# Fitting a nanobody to an acidic and hydrophobic helical surface

How does a binder cover exposed hydrophobic side chains when carboxylates sit right beside them? Burying the first is favorable, while burying the second is costly unless they find polar partners. This is the problem posed by a mostly helical site on the target, a carrier domain-containing protein from Enterobacterales.

Target sequence: MEMTTQLYTAIRATIADAKDMEIEQIQPETTLGALQLDSLDYVELMVLAKRDFKKNINIDTIAASPDMSLATLCQLVADAPNTGGAA

The binder is a nanobody (VHH) of 118 residues, which starts as: QVQLVESGGGLVQAGGSLRLSCAASGSTSIIGVYGWYRQAPGKERELVAAILSDGSRTYYADSVKGRFTISRDNAKNTVYLQMNSLKPEDTAVYYCAAWPSDLSPLYWGQGTQVTVSS

A model of the two together, with the target as the first chain:
């Protein structure tokens, strides 16, 4: 499984598409700051986490942590509260 | 503080069109992203479209791509959702949403009902 592997695959693909990057340019150790995500990119990540993984994440805290690796982000999402169907 | 007021909802037959408007007032300069959510009875609220406040990038849910267009009029602080080729599945309460540029918690409108009859 894991959820972290599924999260990584989905998030990596989403970022590659949004930033017009080759998938190989994005690795688990890549930091959020290195990807130069804009506000809409973070909103899209929040949507993905809720829609596909039923997780509520706080994108303000994530955006404030540019040194966070993609691997750490995936673990953070996996550990996040379930929507419980809501929120 | 930001206030969002939606308008333009109503009843329309399948295949028809509606344009929703969201008027933003207050400290609107802090807003980085505007969006439209919808919530059908018994379903989770979902983001259907979003736009960067400068208009440079947009997002659409797969279910509405090619049918819905989000746009923004900076001069009027108004965000629009043009909904074409409407289907009964589009029936929902539509909410305007706005995220500050620092992504602190978003602001919500009160919602406008859209009902698409077959």
């Amino acid at each position: 499984m894991e959820m972290t592997t599924q999260l990584y695959t989905a998030i990596r693909a989403t970022i590659a598409d949004a930033k017009d990057m080759e998938i190989e340019q994005i690795q688990p150790e890549t930091t959020l700051g290195a990807l130069q995500l804009d506000s809409l990119d973070y909103v899209e990540l929040m949507v993905l986490a809720k829609r596909d993984f039923k997780k509520n994440i706080n994108i303000d805290t994530i955006a404030a942590s540019p040194d966070m690796s993609l691997a750490t982000l995936c673990q953070l999402v996996a550990d996040a509260p379930n929507t419980g169907g809501a929120a | 503080q930001v206030q969002l007021v939606e308008s333009g909802g109503g009843l329309v037959q399948a295949g028809g069109s509606l344009r929703l408007s969201c008027a933003a007032s207050g400290s609107t300069s802090i807003i980085g992203v505007y969006g439209w959510y919808r919530q059908a009875p018994g379903k989770e609220r979902e983001l259907v479209a979003a736009i960067l406040s400068d208009g440079s990038r947009t997002y659409y849910a797969d279910s509405v791509k090619g049918r819905f267009t989000i746009s923004r009029d900076n001069a009027k602080n108004t965000v629009y959702l043009q909904m074409n080729s409407l289907k009964p599945e589009d029936t929902a309460v539509y909410y305007c949403a706005a995220w500050p540029s620092d992504l602190s918690p978003l602001y919500w409108g009160q919602g406008t009902q859209v009902t698409v009859s077959s």

Every verdict on binding here comes from a computed assessment of a predicted structure, and nothing is measured. Residues are numbered sequentially along each chain, without an antibody numbering scheme.

In the starting model, the binder's V33 in CDR1 and L52, R57 and Y59 in CDR2 gather around target L40. From CDR3, W99 lies against target V43 and M46, L103 reaches target Y42 and I59, and S101 makes a backbone hydrogen bond with target S39. Framework L47 meets target V47. Each trial alters the best design so far, called the template.

## Trial 1: R57→S and L103→F

What is the expected outcome of R57→S with L103→F, relative to the template?

Prediction: Binding is likely much impaired.

In the template, binder R57 forms salt bridges with target D38, D41 and E44, while binder L103 rests against target S39, Y42, I59 and D60. The variant has no reliable pose. Serine cannot offset that cluster of negative charge, a plausible cause, although the two changes are not separated here.

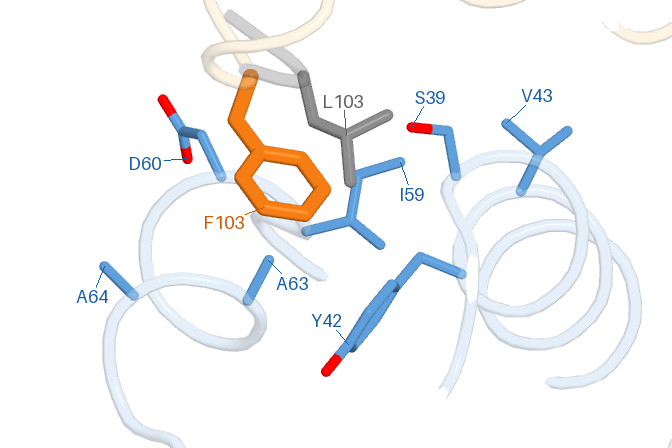
L103→F, laid onto the template's pose, with the old side chain gray, the new one orange and target residues, including Y42, I59 and D60, blue. Each close-up shows one of several predicted models, with close polar atoms joined by dashes; only those that persist from model to model count as bonds in the text.

## Trial 2: D102→N

Is D102→N a gain, a loss or neutral for binding?

Prediction: A gain, and the variant becomes the template.

This CDR3 residue only grazes target D60, whether as aspartate or asparagine, but binder S104 now settles against D60. Asparagine keeps roughly the same shape without the charge, so it may relieve repulsion and let the loop sit closer.

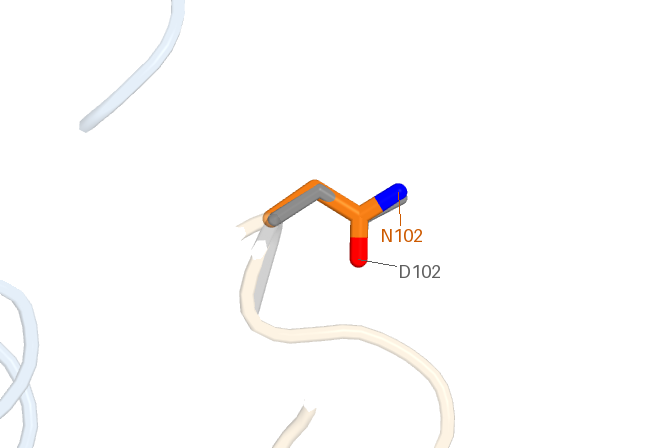
D102→N, with no target residue near enough to be drawn.

## Trial 3: L52→N and N102→D

Do L52→N and N102→D make the binder stick better to the target?

Prediction: No, they make modelled binding far worse.

Binder L52 normally lies against target D38 and L40, and the variant cannot be placed with confidence. Asparagine offers a polar amide where target L40 had a hydrophobic partner, while N102→D restores the charge near target D60. Both may contribute.

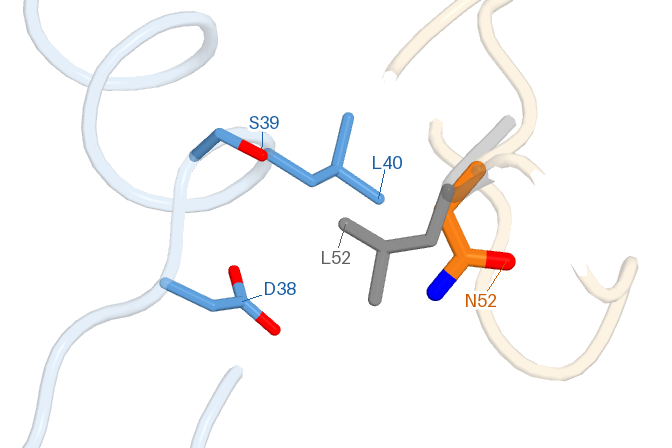
L52→N beside target D38, S39 and L40.

## Trial 4: A50→W and W99→S

What is the call on A50→W with W99→S: keep, cut or indifferent?

Prediction: Cut; expected binding worsens sharply.

Binder A50 in CDR2 just brushes target L40, whereas binder W99 covers target V43 and M46. No convincing pose remains. The pair adds bulk in one place and strips a broad hydrophobic surface from another, and either could be responsible.

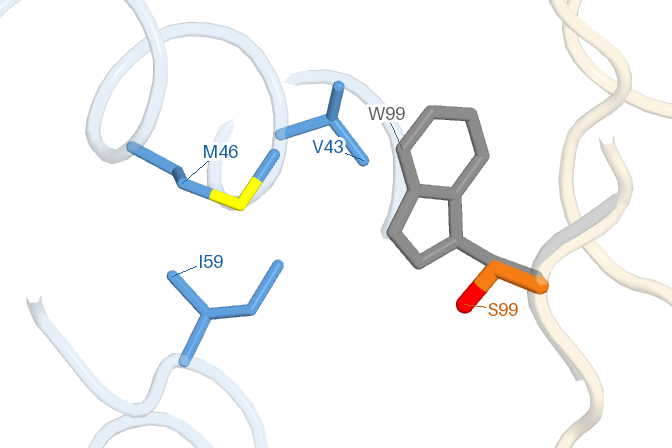
W99→S, overlaid on the template's pose, with target V43, M46 and I59.

## Trial 5: P100→G and S104→A

Do P100→G and S104→A impair binding to the target?

Prediction: Yes, computed binding is impaired.

Both changes lie in CDR3. Position 100 has no lasting target contact before or after, and alanine at 104 meets target D60 as serine does. The contacts do not explain the loss, though exchanging rigid proline for flexible glycine could loosen the loop.

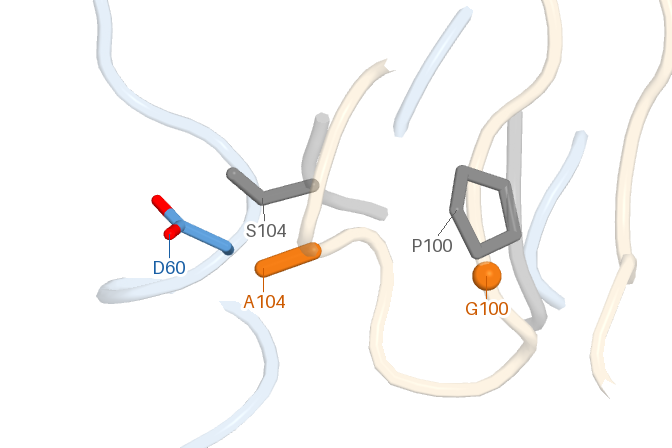
S104→A and P100→G, shown with target D60.

## Trial 6: P100→G

What does P100→G alone do to binding?

Prediction: It greatly weakens modelled binding.

Neither residue holds a steady contact with the target, yet binder V33 loses its packing against target L40. Proline restricts the backbone, so it probably helps to hold CDR3 in a shape that seats the neighboring loops. Why the loss is milder alongside S104→A is unclear.

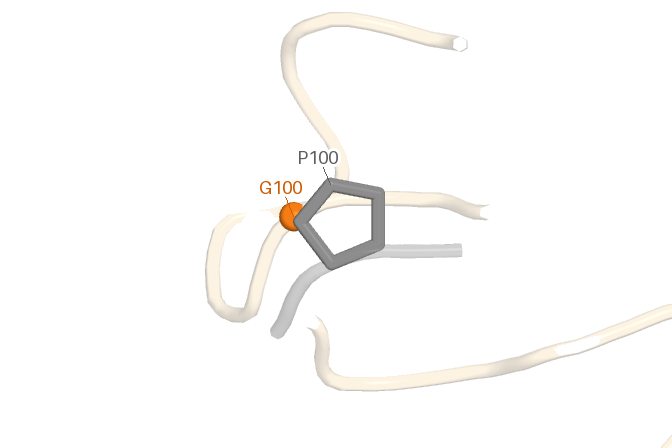
P100→G, with no target residue close enough to appear.

## Trial 7: L52→V and L103→I

How should L52→V with L103→I compare with the template?

Prediction: Binding is likely to be far poorer.

The binder's L52 contacts target D38 and L40, and its L103 reaches the patch around target Y42 and I59. The variant finds no dependable pose. Both replacements stay hydrophobic but branch next to the backbone, which suggests that shape matters at one or both positions.

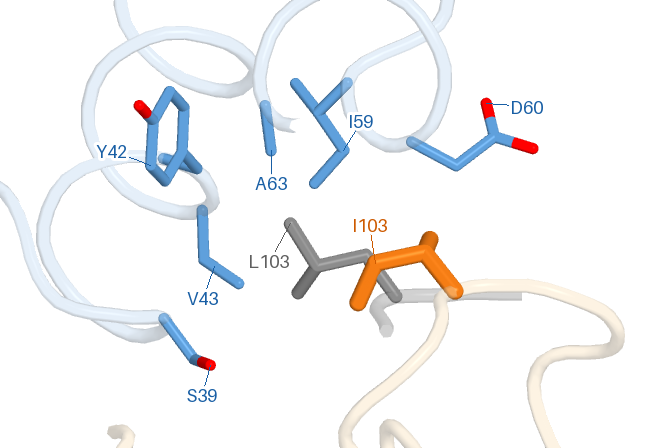
L103→I, placed on the template's pose, near target S39, Y42, I59 and D60.

## Trial 8: S101→N and L103→F

Does S101→N with L103→F count as a gain, a loss or neutral?

Prediction: Neutral, so the template stays.

Binder F103 keeps the leucine's partners and also reaches target A63. Binder N101 only skims target S39, without the earlier backbone hydrogen bond, while binder L52 gains contact with S39. Gains and losses may cancel. Phenylalanine appears to fit here, which points toward R57→S as the trouble in trial 1, though the backgrounds differ.

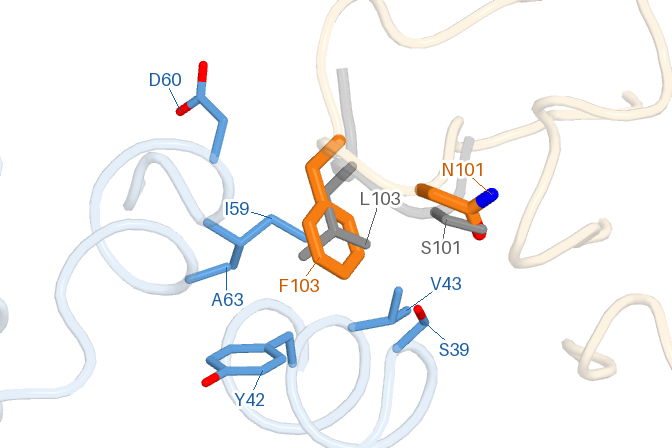
L103→F and S101→N with target residues including S39, Y42, I59 and A63.

## Trial 9: T58→P

Does T58→P help the binder hold on to the target?

Prediction: No, expected binding becomes much worse.

Binder T58 makes only glancing contact with target L40, but it sits between R57 and Y59 in CDR2. With proline, the complex has no reliable arrangement. Losing a backbone NH and constraining the chain may displace those contacting neighbors.

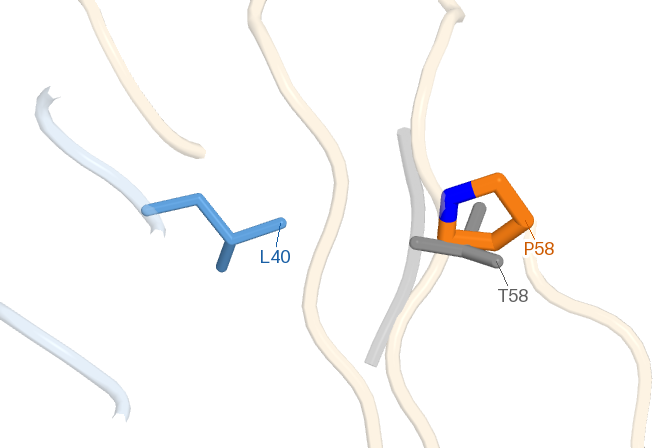
T58→P, superimposed on the template's pose, beside target L40.

## Trial 10: L103→I

Keep, cut or indifferent: where does L103→I fall?

Prediction: Cut; computed binding drops steeply.

Binder L103 nestles among target S39, Y42, I59 and D60, and its isomer alone is enough to leave the pose uncertain. Leucine and phenylalanine both branch farther from the backbone than isoleucine, so early branching may spoil the fit or the loop's shape. This change could account for trial 7 without L52→V.

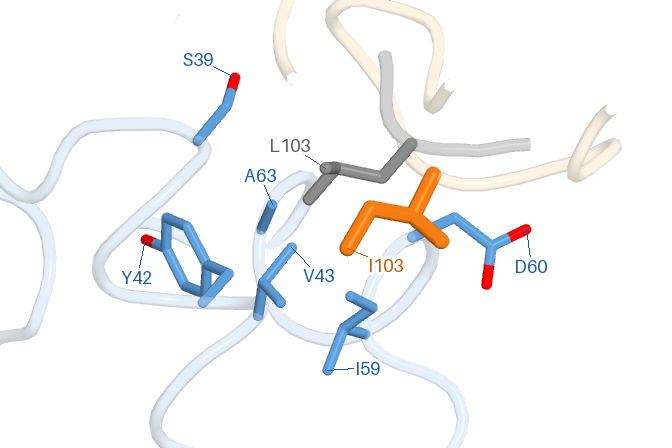
L103→I, laid onto the template's pose, among target S39, Y42, I59 and D60.

## Trial 11: S104→V

Does S104→V impair this binder's hold on the target?

Prediction: Yes, modelled binding is severely impaired.

Binder S104 lies against target D60, and the valine variant has no trustworthy pose. Alanine keeps that contact in trial 5, so valine's branched, nonpolar bulk beside the carboxylate is a likelier cause than the missing hydroxyl.

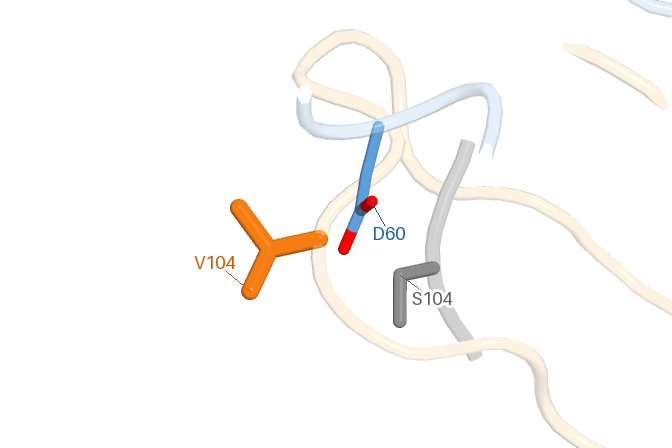
S104→V next to target D60.

## Trial 12: V33→F and L52→R

What do V33→F and L52→R do to binding?

Prediction: They are expected to weaken it greatly.

In the template, binder V33 contacts target S39, L40 and V43, with binder L52 against target D38 and L40. The variant cannot be confidently positioned. Arginine might in principle pair with D38, but both replacements are larger and may crowd L40. Their separate effects are unknown.

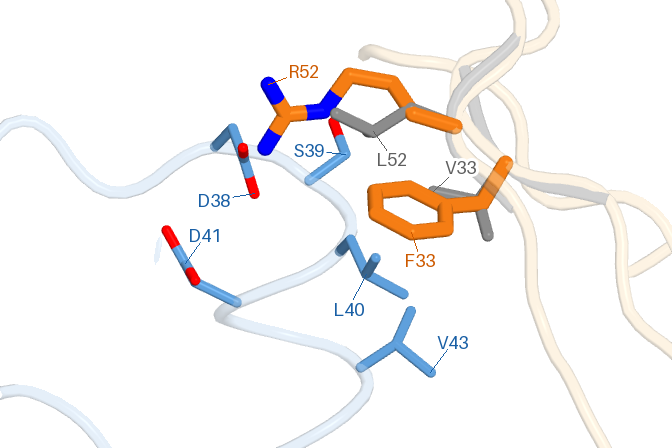
V33→F and L52→R, overlaid on the template's pose, with target D38, S39, L40, D41 and V43.

## Trial 13: A50→W

What binding outcome is expected from A50→W alone?

Prediction: Likely much impaired relative to the template.

Binder A50 scarcely reaches target L40, yet tryptophan leaves no credible pose. A light contact need not mean spare room, and the indole probably collides with the target or nearby binder residues. Since this change suffices for a large loss, trial 4 cannot tell us the cost of W99→S.

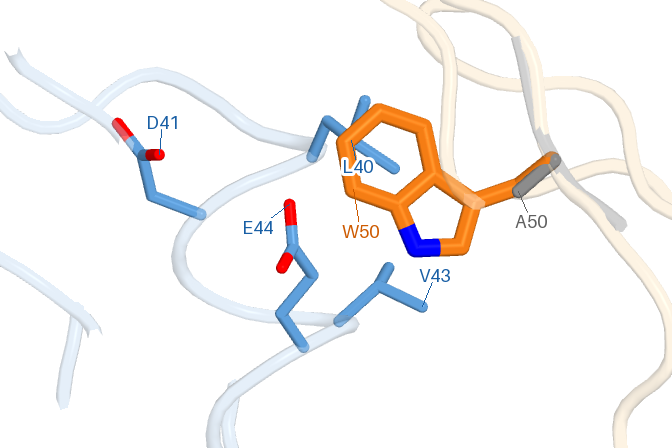
A50→W, placed on the template's pose, with target L40, D41, V43 and E44.

## Trial 14: T28→I and G32→A

Which label suits T28→I with G32→A: gain, loss or neutral?

Prediction: Gain, and both changes join N102 in the template.

In CDR1, position 28 has no persistent target contact as either residue. Binder A32 now brushes target S39, where glycine had no steady contact, while binder S101 loses its backbone hydrogen bond to S39. These contacts hardly explain the improvement. Alanine may stiffen the loop, but neither change can take the credit alone.

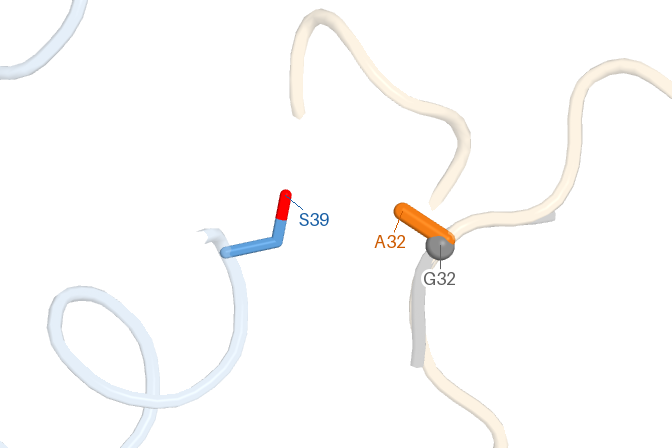
G32→A beside target S39.

## Trial 15: L52→F and S104→N

Does the binder stick better with L52→F and S104→N?

Prediction: No, its computed binding is far worse.

Binder L52 fits against target D38 and L40, and binder S104 against target D60. Enlarging both leaves no well-defined pose. Crowding at either site is plausible, and at 104 it would agree with the valine result.

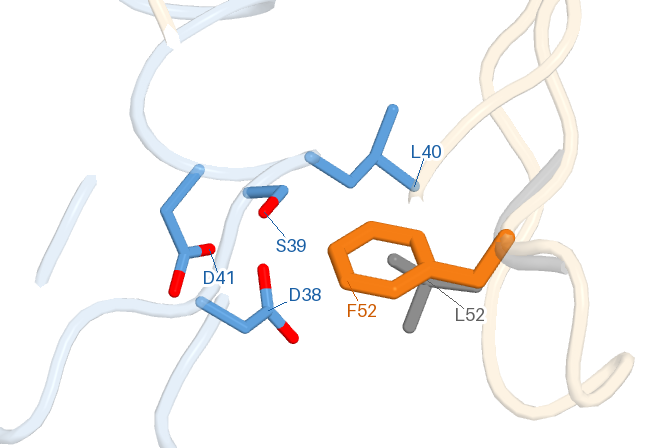
L52→F, superimposed on the template's pose, near target D38, S39, L40 and D41.

## Trial 16: S104→A

What is the call on S104→A alone: keep, cut or indifferent?

Prediction: Indifferent; expected binding is about flat, and the template retains serine.

Binder A104 rests on target D60 just as serine does, so the hydroxyl seems dispensable while the side chain stays small. This also supports P100→G as the source of the loss in trial 5.

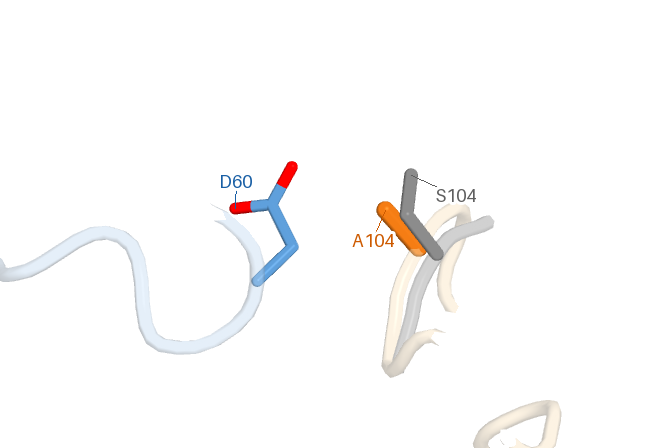
S104→A next to target D60.

## Trial 17: L52→N and N102→D

Do L52→N and N102→D impair binding when the template carries I28 and A32?

Prediction: Yes, modelled binding is heavily impaired.

As in trial 3, no reliable pose emerges. The altered CDR1 apparently cannot make up for a polar residue facing target L40 together with renewed negative charge near target D60.

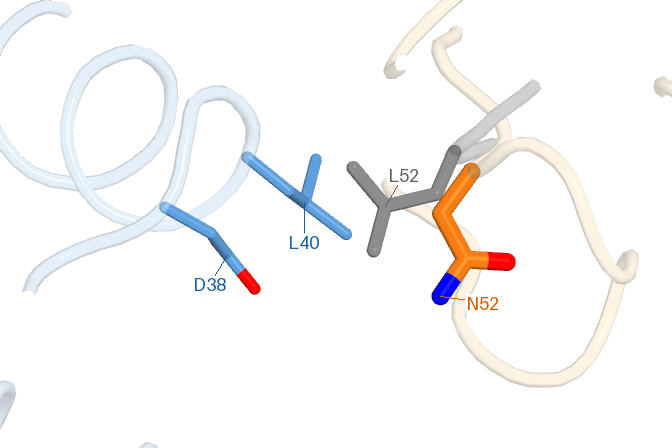
L52→N with target D38 and L40.

## The resulting design

The best design comes from trial 14 and carries T28→I, G32→A and D102→N. It is predicted to bind far better than the start, with a confidently modelled interface.

Final sequence: QVQLVESGGGLVQAGGSLRLSCAASGSISIIAVYGWYRQAPGKERELVAAILSDGSRTYYADSVKGRFTISRDNAKNTVYLQMNSLKPEDTAVYYCAAWPSNLSPLYWGQGTQVTVSS

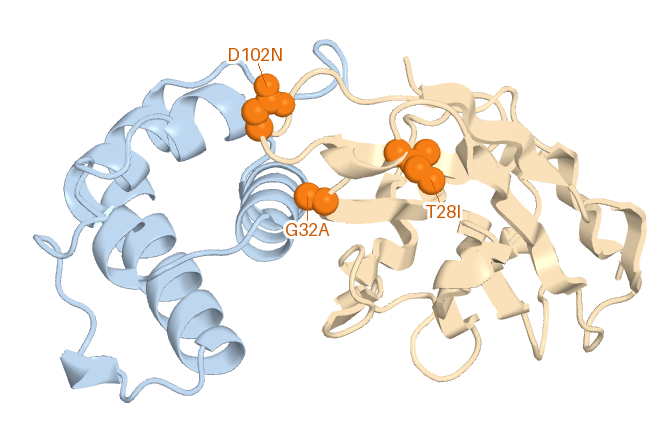
The whole final complex, with the target pale blue, the binder pale orange and the side chains changed by T28→I, G32→A and D102→N as orange spheres.

## What this target wants from a binder

The predictions favor a closely fitted hydrophobic center. Binder V33 and L52 flank target L40, binder W99 covers target V43 and M46, and binder L47 meets target V47. None of these is changed alone, so their roles rest mainly on modelled contacts. Against target Y42 and I59, binder position 103 suits leucine, and accepts phenylalanine at least alongside S101→N.

Around that center, the models favor complementary charge. Binder R57 pairs with target D38, D41 and E44, and binder Y59 also lies against target E44. In the framework, the binder's own E44 forms a salt bridge with target K50, and its R45 makes a backbone hydrogen bond with the same lysine. Near target D60, the preference is for neutral asparagine at binder position 102 and small serine or alanine at 104.

The predictions also favor binder P100, and I28 together with A32, perhaps for loop shape, since they make little or no contact. They argue against tryptophan at 50, proline at 58, glycine at 100, aspartate at 102, isoleucine at 103 and valine at 104. Every pair of changes that replaces binder V33, L52, R57 or W99 fares far worse in the models, so those residues are safest left in place.